A nanobody on a DUF3297 family protein: the interface, one mutation at a time

Let's begin with the surface that the binder covers. The target is a DUF3297 family protein from unclassified Polaromonas, and the site has three kinds of ground. In the middle is a greasy pocket, lined by the target's L20, I22, F34, V38 and I40, with V50, G51 and Y53 beside it. On one side is a loop stretch, P63 to P74, with a lysine, K66, and two prolines. On the other lie L48 and D49, with E46 and R88 close to the rim.

Every structure and every outcome here is computed; nothing has been measured in a laboratory.

Here is the target's sequence: MNEATPTPTPTPFPPLPDRLSIDPRSPHHIAAVFEHDVGIRLNDKERLDVGEYCISEGWVKVPAGKTLDRKGNPLMIKLKGKVEAFYR

The binder is a nanobody, and its starting sequence is: EVQLVESGGGLVQAGGSLRLSCAASGSIFYGALVGWYRQAPGKQRVVVASISGFGSTKYSNSVKGRFTISRDNAKNTVYLQMNSLKPEDTAVYYCWLKYTRDIEYWGQGTQVTVSS

A model of the two together, with the target as the first chain:
């Protein structure tokens, strides 16, 4: 037994999923991804206010509006467009 | 309504380290941007570091390489690890959370004093 068998290259960052949420209670939350810095573009322009994205459906959710809901959370709205996610 | 409570400030010698914490009463994962500002006596409040919901960070030039911002959405907390502190870092440090252009919150501040 020795190290002659090639050690598998460590897997780099996990693949970015088609849909991802920063909400830890969402079924679309993947904690391993959030060990890294993720960037989101909508229509080729980076946005820093994204809470969830879906590439195949072509939307991002962002907080919007001037008031909070009854639970103290901002209104989240979908913005449609070309969505890209990337690791920094 | 979100409340932000800073902790971890204090007196430290130059070259030392401090870790600031900011606990939010609401969920910071709705925050578009969270960060830290500081205000030295007689000066305006200026940005130190910020982090987006997906973890994109920005730092002022004066703290790059010395300070690290992070967030823990499950604990509704943002952190600022401050290393290699200098007397010029002496200031009141304010936690800041922006949900929207029109909805943002500030903490009451925590004093950081770096002695030479």
């Amino acid at each position: 037994m020795n190290e002659a068998t090639p050690t598998p290259t460590p897997t780099p960052f996990p693949p970015l999923p088609d849909r991802l949420s920063i909400d830890p209670r969402s079924p679309h939350h993947i904690a391993a991804v959030f060990e890294h810095d993720v960037g989101i573009r909508l229509n080729d322009k980076e946005r820093l206010d994204v809470g969830e994205y879906c590439i195949s459906e072509g939307w991002v959710k962002v907080p919007a509006g001037k008031t909070l809901d009854r639970k103290g959370n901002p209104l989240m709205i979908k913005l449609k467009g070309k969505v890209e996610a990337f690791y920094r | 309504e979100v409340q932000l409570v800073e902790s971890g400030g204090g007196l430290v010698q130059a070259g030392g380290s401090l870790r600031l914490s900011c606990a939010a009463s609401g969920s910071i994962f709705y925050g578009a941007l969270v960060g830290w500002y500081r205000q030295a006596p007689g000066k305006q409040r200026v940005v130190v570091a910020s982090i987006s919901g997906f973890g994109s960070t920005k730092y002022s030039n004066s703290v790059k390489g010395r300070f690290t911002i992070s967030r823990d959405n499950a604990k509704n907390t943002v952190y600022l690890q401050m290393n290699s502190l200098k007397p010029e870092d002496t200031a009141v440090y304010y936690c800041w959370l922006k949900y929207t252009r029109d909805i943002e919150y500030w903490g009451q501040g925590t004093q950081v004093t770096v002695s030479s």

In the starting model, F54 in CDR2 fills the greasy pocket, and its backbone pairs with the backbone of the target's V38. CDR3 lies along the proline and lysine loop through Y99, T100, D102 and I103. CDR1 adds Y30 against the target's N73, A32 against D49 and L33 against L48. With each mutant, try to guess the outcome before reading on.

The first mutant is Y30L, in CDR1. It is predicted to be strongly damaging, and the best design so far stays as it was. The tyrosine rests on the target's N73. With leucine, the model no longer settles on a placement we can trust, so there are no new contacts to read. A likely reason is that leucine has neither the ring nor the hydroxyl to offer a polar asparagine.

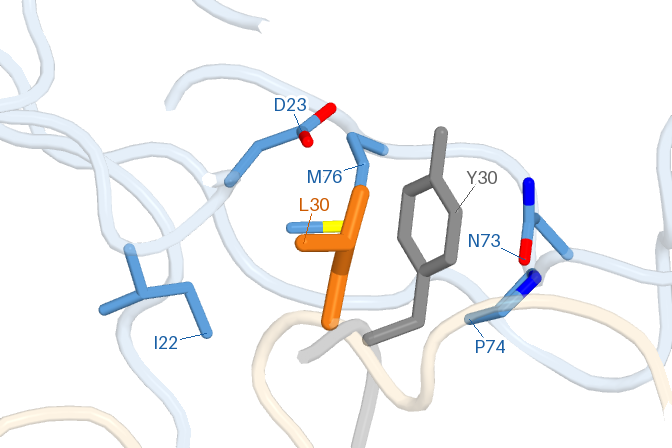
Close-up of Y30L, with the old side chain in gray, the new one in orange and the target's I22, D23, N73, P74 and M76 in blue. Throughout, dashed lines are the polar contacts of just the one model drawn; the text goes by what most predictions agree on, which may be fewer bonds.

Next door is G31L, also in CDR1. This mutant falls far behind in the prediction, so the starting design is kept. The glycine makes no steady contact with the target, and the leucine version has no reliable pose. Perhaps the added bulk is hard to fit where there was no side chain at all.

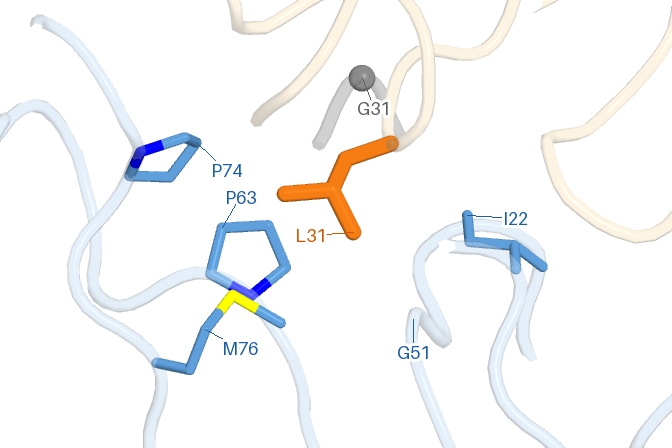
Close-up of G31L, drawn with the target's I22, G51, P63, P74 and M76.

Now to CDR3, and Y99L. The mutation is predicted to destabilize the complex, though not as severely as the two before it, and it is not kept. The tyrosine packs on the target's L68 and P74; the leucine holds only L68. T100 picks up P74, while Y30 leaves the target's N73 for I22. Losing an aromatic ring that can lie against a proline is a plausible cost.

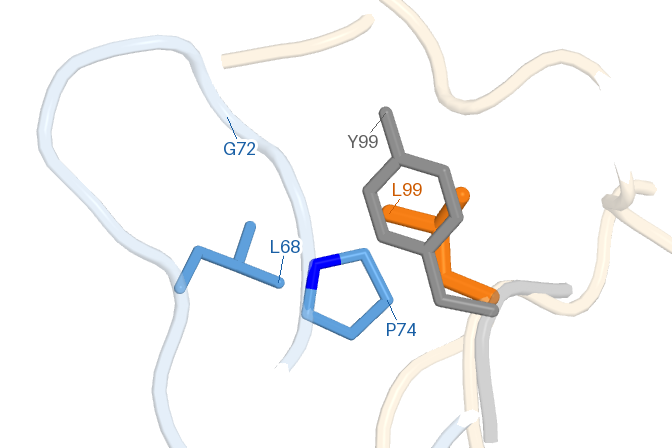
Close-up of Y99L, drawn with the target's L68, G72 and P74.

The fourth mutant, F54G, empties the greasy pocket. It is predicted to be severely damaging, and the best design so far is unchanged. F54 touches eight target residues, from L20 to Y53. With glycine there, no dependable pose comes back. The probable explanation is simple: a large hydrophobic side chain is gone and nothing replaces it.

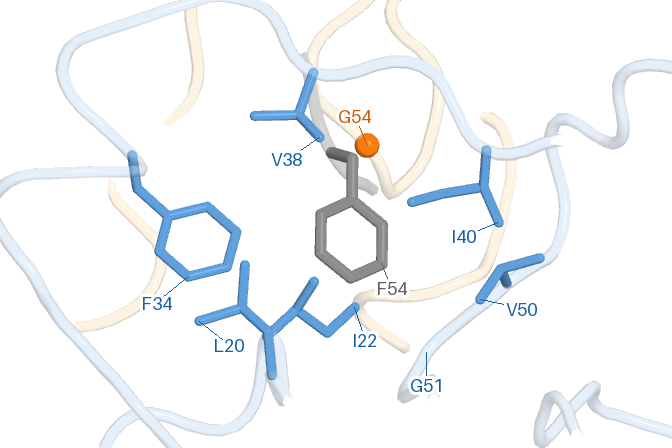
Close-up of F54G, laid onto the earlier design's pose, with the target's L20, I22, F34, V38, I40, V50 and G51.

Back to position 99, this time with a larger aromatic: Y99W. It comes out far behind in the prediction, further than leucine did, and is dropped. The tyrosine's place against L68 and P74 is lost along with any trustworthy pose. Tryptophan keeps the aromatic character, so its extra size may be the trouble.

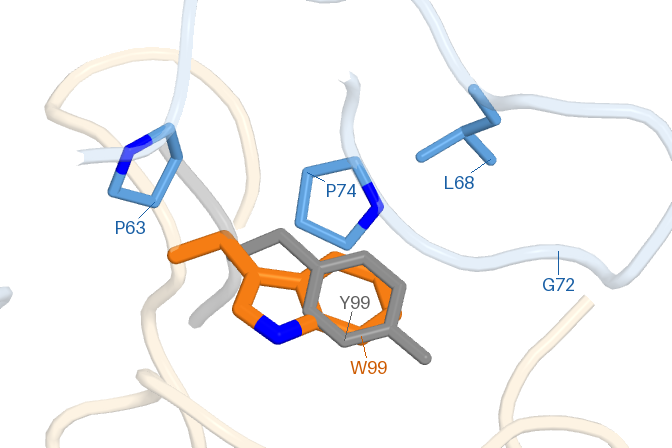
Close-up of Y99W, drawn with the target's P63, L68, G72 and P74.

One step along CDR3 is T100L. This mutation is predicted to destabilize the complex badly, and we stay with the starting design. The threonine packs on the target's P63 and A64, and its side chain hydrogen-bonds to the backbone of G65. Leucine cannot make that hydrogen bond, which probably matters here, and the model gives no firm placement for it.

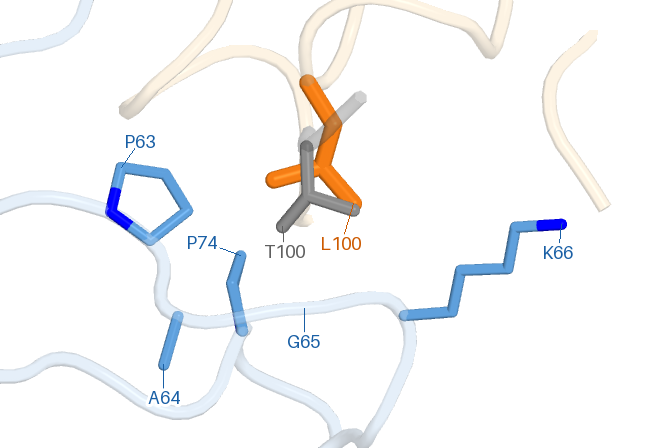
Close-up of T100L, drawn with the target's P63, A64, G65, K66 and P74.

At the far end of CDR3 sits Y105, and the mutant is Y105T. It is predicted to be highly damaging, so it goes no further. The tyrosine only grazes the target's L68, and the threonine has no steady contact at all. Y30 also moves from the target's N73 to I22. So slight a lost contact hardly accounts for so large a drop, and the contacts leave most of it unexplained.

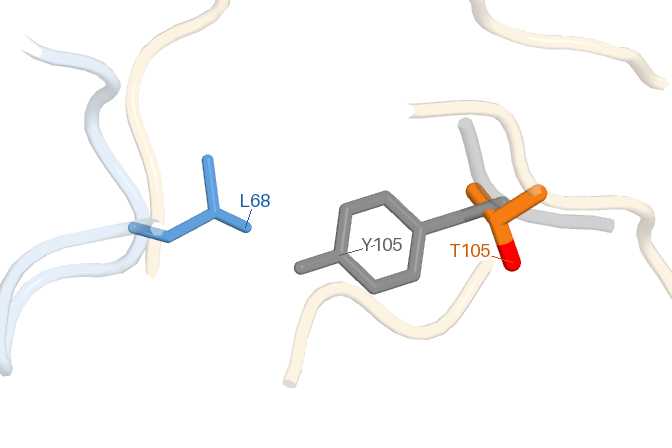
Close-up of Y105T, drawn with the target's L68.

In CDR2, right beside F54, comes G53H. The prediction puts it far behind, and the best design so far remains the starting one. The glycine lightly brushes the target's I22, F34 and L48. Histidine brings a bulky, polar ring to these greasy neighbors, which may be why no confident placement survives.

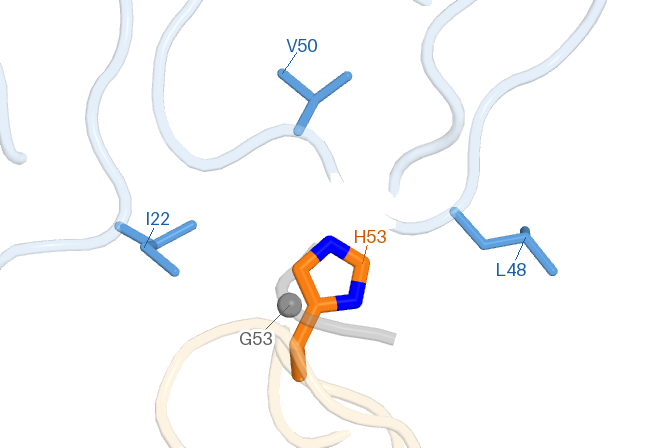
Close-up of G53H, drawn with the target's I22, L48 and V50.

The ninth mutant is F29Y, in CDR1. It comes out behind in the prediction, by a plain margin, and is set aside. Yet its contacts look richer: the phenylalanine merely skims the target's I22, while the tyrosine packs on I22, P63, P74 and M76. Meanwhile Y30 gives up the target's N73 and takes P24 instead. That displacement may be part of the cost, but the contact list alone would not have told us the outcome.

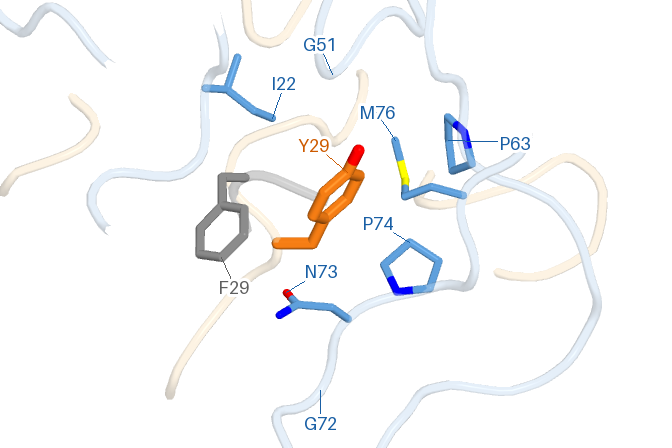
Close-up of F29Y, drawn with the target's I22, G51, P63, G72, N73, P74 and M76.

Return to the pocket with F54T, a mid-sized side chain this time. It is predicted to be severely damaging, much as glycine was, and the design is not updated. The broad packing of the phenylalanine is gone, and no reliable pose replaces it. Threonine is smaller and more polar, a poor match, we infer, for a greasy pocket.

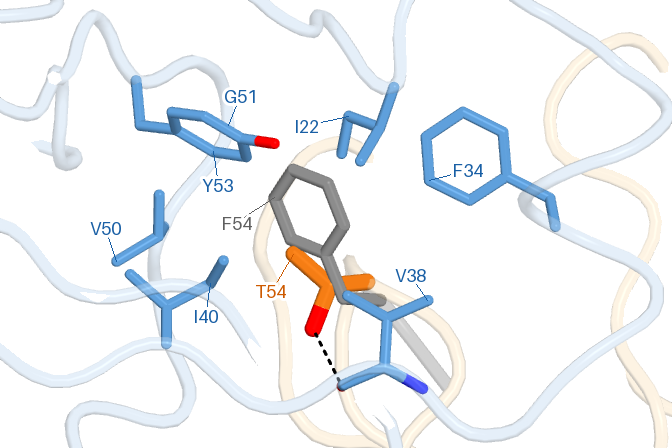
Close-up of F54T, drawn with the target's I22, F34, V38, I40, V50, G51 and Y53.

Also in CDR2, S52T is about as gentle as a mutation gets: one extra methyl group. Even so, it is predicted to destabilize the complex, by a plain margin, and is not carried forward. Serine and threonine both pack on the target's L48, so the listed contacts do not explain the loss. Tight space is one possibility.

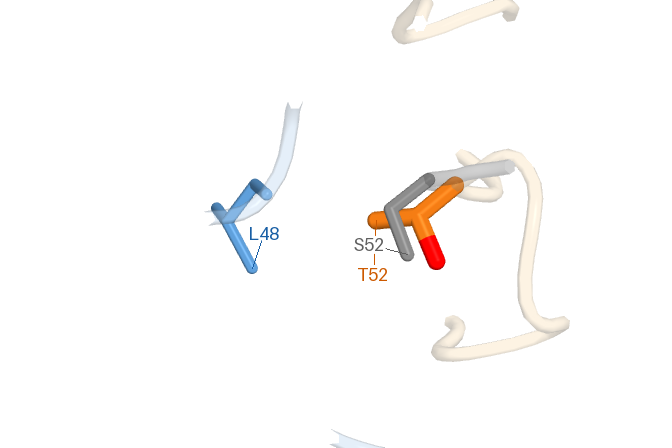
Close-up of S52T, drawn with the target's L48.

A32K, in CDR1, tempts us with charge. The alanine packs on the target's D49, and lysine is positive where aspartate is negative. The mutant nevertheless falls far behind in the prediction, and the best design so far stands. No trustworthy pose comes back, so we cannot see whether the two charges ever meet. The long side chain may simply not fit where a small one sat.

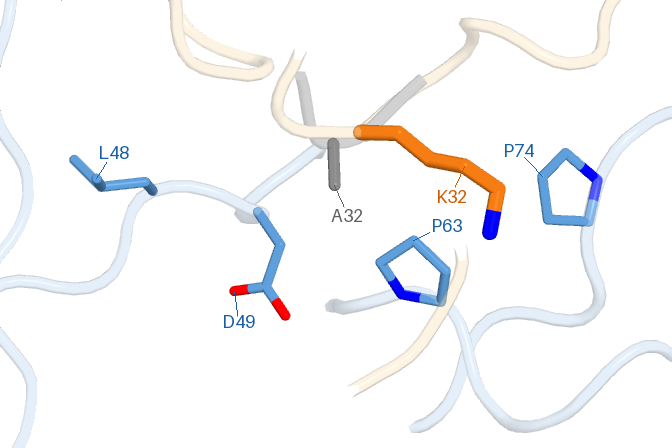
Close-up of A32K, drawn with the target's L48, D49, P63 and P74.

Position 30 again, now with a polar side chain: Y30Q. It is predicted to be strongly damaging, like leucine, and is discarded. The contact with the target's N73 goes, and so does any firm pose. Glutamine is polar but has no ring, so polarity alone does not seem to stand in for tyrosine.

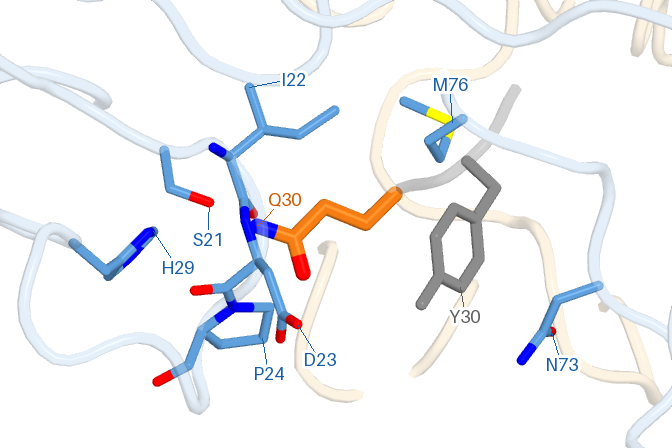
Close-up of Y30Q, laid onto the earlier design's pose, with the target's S21, I22, D23, P24, H29, N73 and M76.

At position 52, S52L offers grease to grease, a leucine facing the target's L48. The prediction is heavily against it, more so than for threonine, and the starting design is kept. The model finds no dependable placement. Bulk is the likely problem, since the smaller step to threonine was already unfavorable.

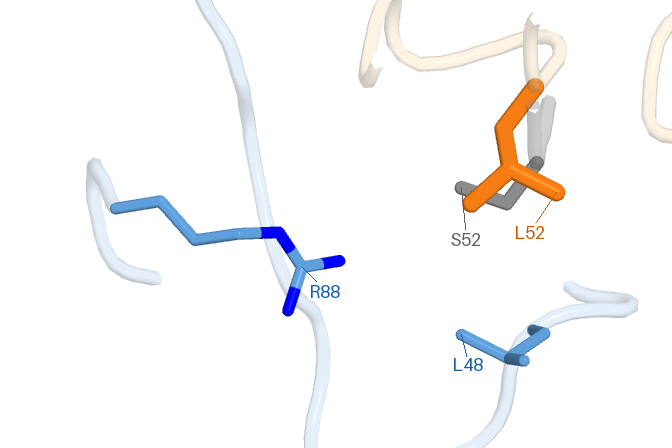
Close-up of S52L, drawn with the target's L48 and R88.

Now position 29 once more, with F29S. This mutant comes out ahead in the prediction, by a plain margin, and becomes the best design so far. Where the phenylalanine skimmed I22, the serine packs on the target's I22 and D23. The binder's own N73, in the framework, also gains a contact with the target's P24. A small polar side chain probably suits the neighborhood of a charged aspartate better than a large greasy one.

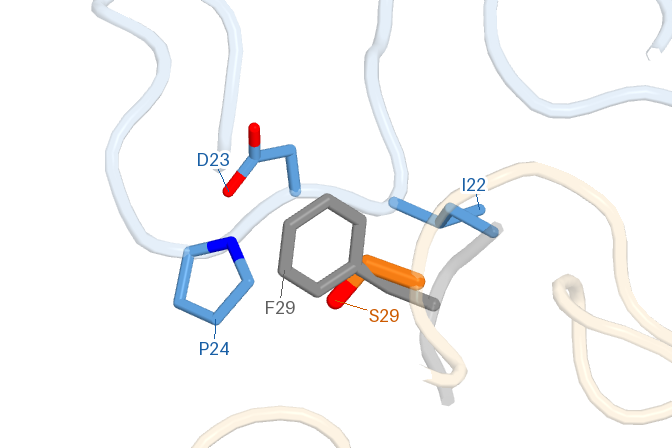
Close-up of F29S, drawn with the target's I22, D23 and P24.

With S29 in place, the next mutant is I28M, still in CDR1. It is predicted to stabilize the complex further, again by a plain margin, and is carried forward. Both isoleucine and methionine do no more than brush the target's I22. Elsewhere, Y99 gains a contact with P63. Nothing at position 28 itself explains the gain; methionine's flexibility might help, but that is a guess.

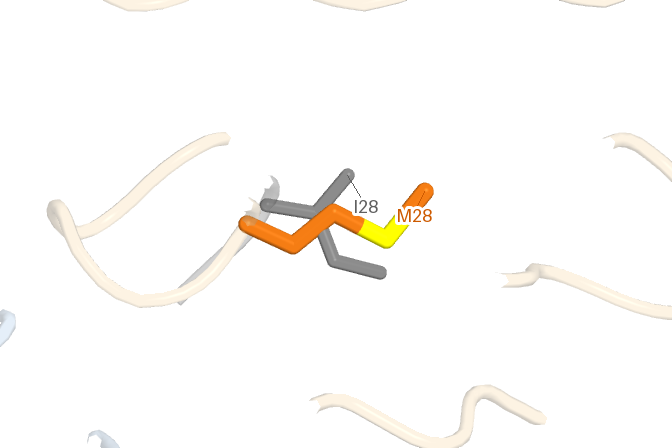
Close-up of I28M, where no target residue is close enough to be drawn.

That leaves us with F29S + I28M as the best design overall, predicted to be far ahead of the start, with a modelled interface that earns moderate confidence. Its sequence is: EVQLVESGGGLVQAGGSLRLSCAASGSMSYGALVGWYRQAPGKQRVVVASISGFGSTKYSNSVKGRFTISRDNAKNTVYLQMNSLKPEDTAVYYCWLKYTRDIEYWGQGTQVTVSS

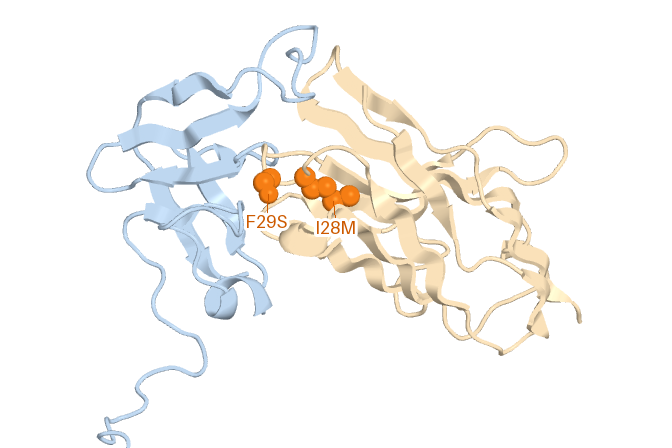
The whole final complex, with the target in pale blue, the binder in pale orange, and the side chains that differ from the start as orange spheres.

So what does this target want from a binder? Above all, the predictions favor a large aromatic side chain in the greasy pocket: F54 does that job, and neither glycine nor threonine can replace it. They favor tyrosine at 30, which in the final model packs on the target's N73, P74 and M76 and hydrogen-bonds to N73. They favor tyrosine at 99 too, against P63, L68 and P74, where leucine is too little and tryptophan apparently too much. T100 should keep its hydrogen bond to the backbone of G65. Y105 is worth keeping, though its contacts don't say why.

Small residues matter as much. The predictions favor glycine at 31 and 53, alanine at 32 and serine at 52; every larger side chain tried there lost. At 29, serine beats both phenylalanine and tyrosine, and at 28 methionine beats isoleucine, though that was tested only alongside S29. D102 beside K66, and S56 hydrogen-bonded to E46 and R88, look chemically sensible but were never varied.

What to avoid, then, is bulk in the tight spots, small or polar replacements in the pocket, and faith in contact counts: F29Y gained contacts and still fell behind.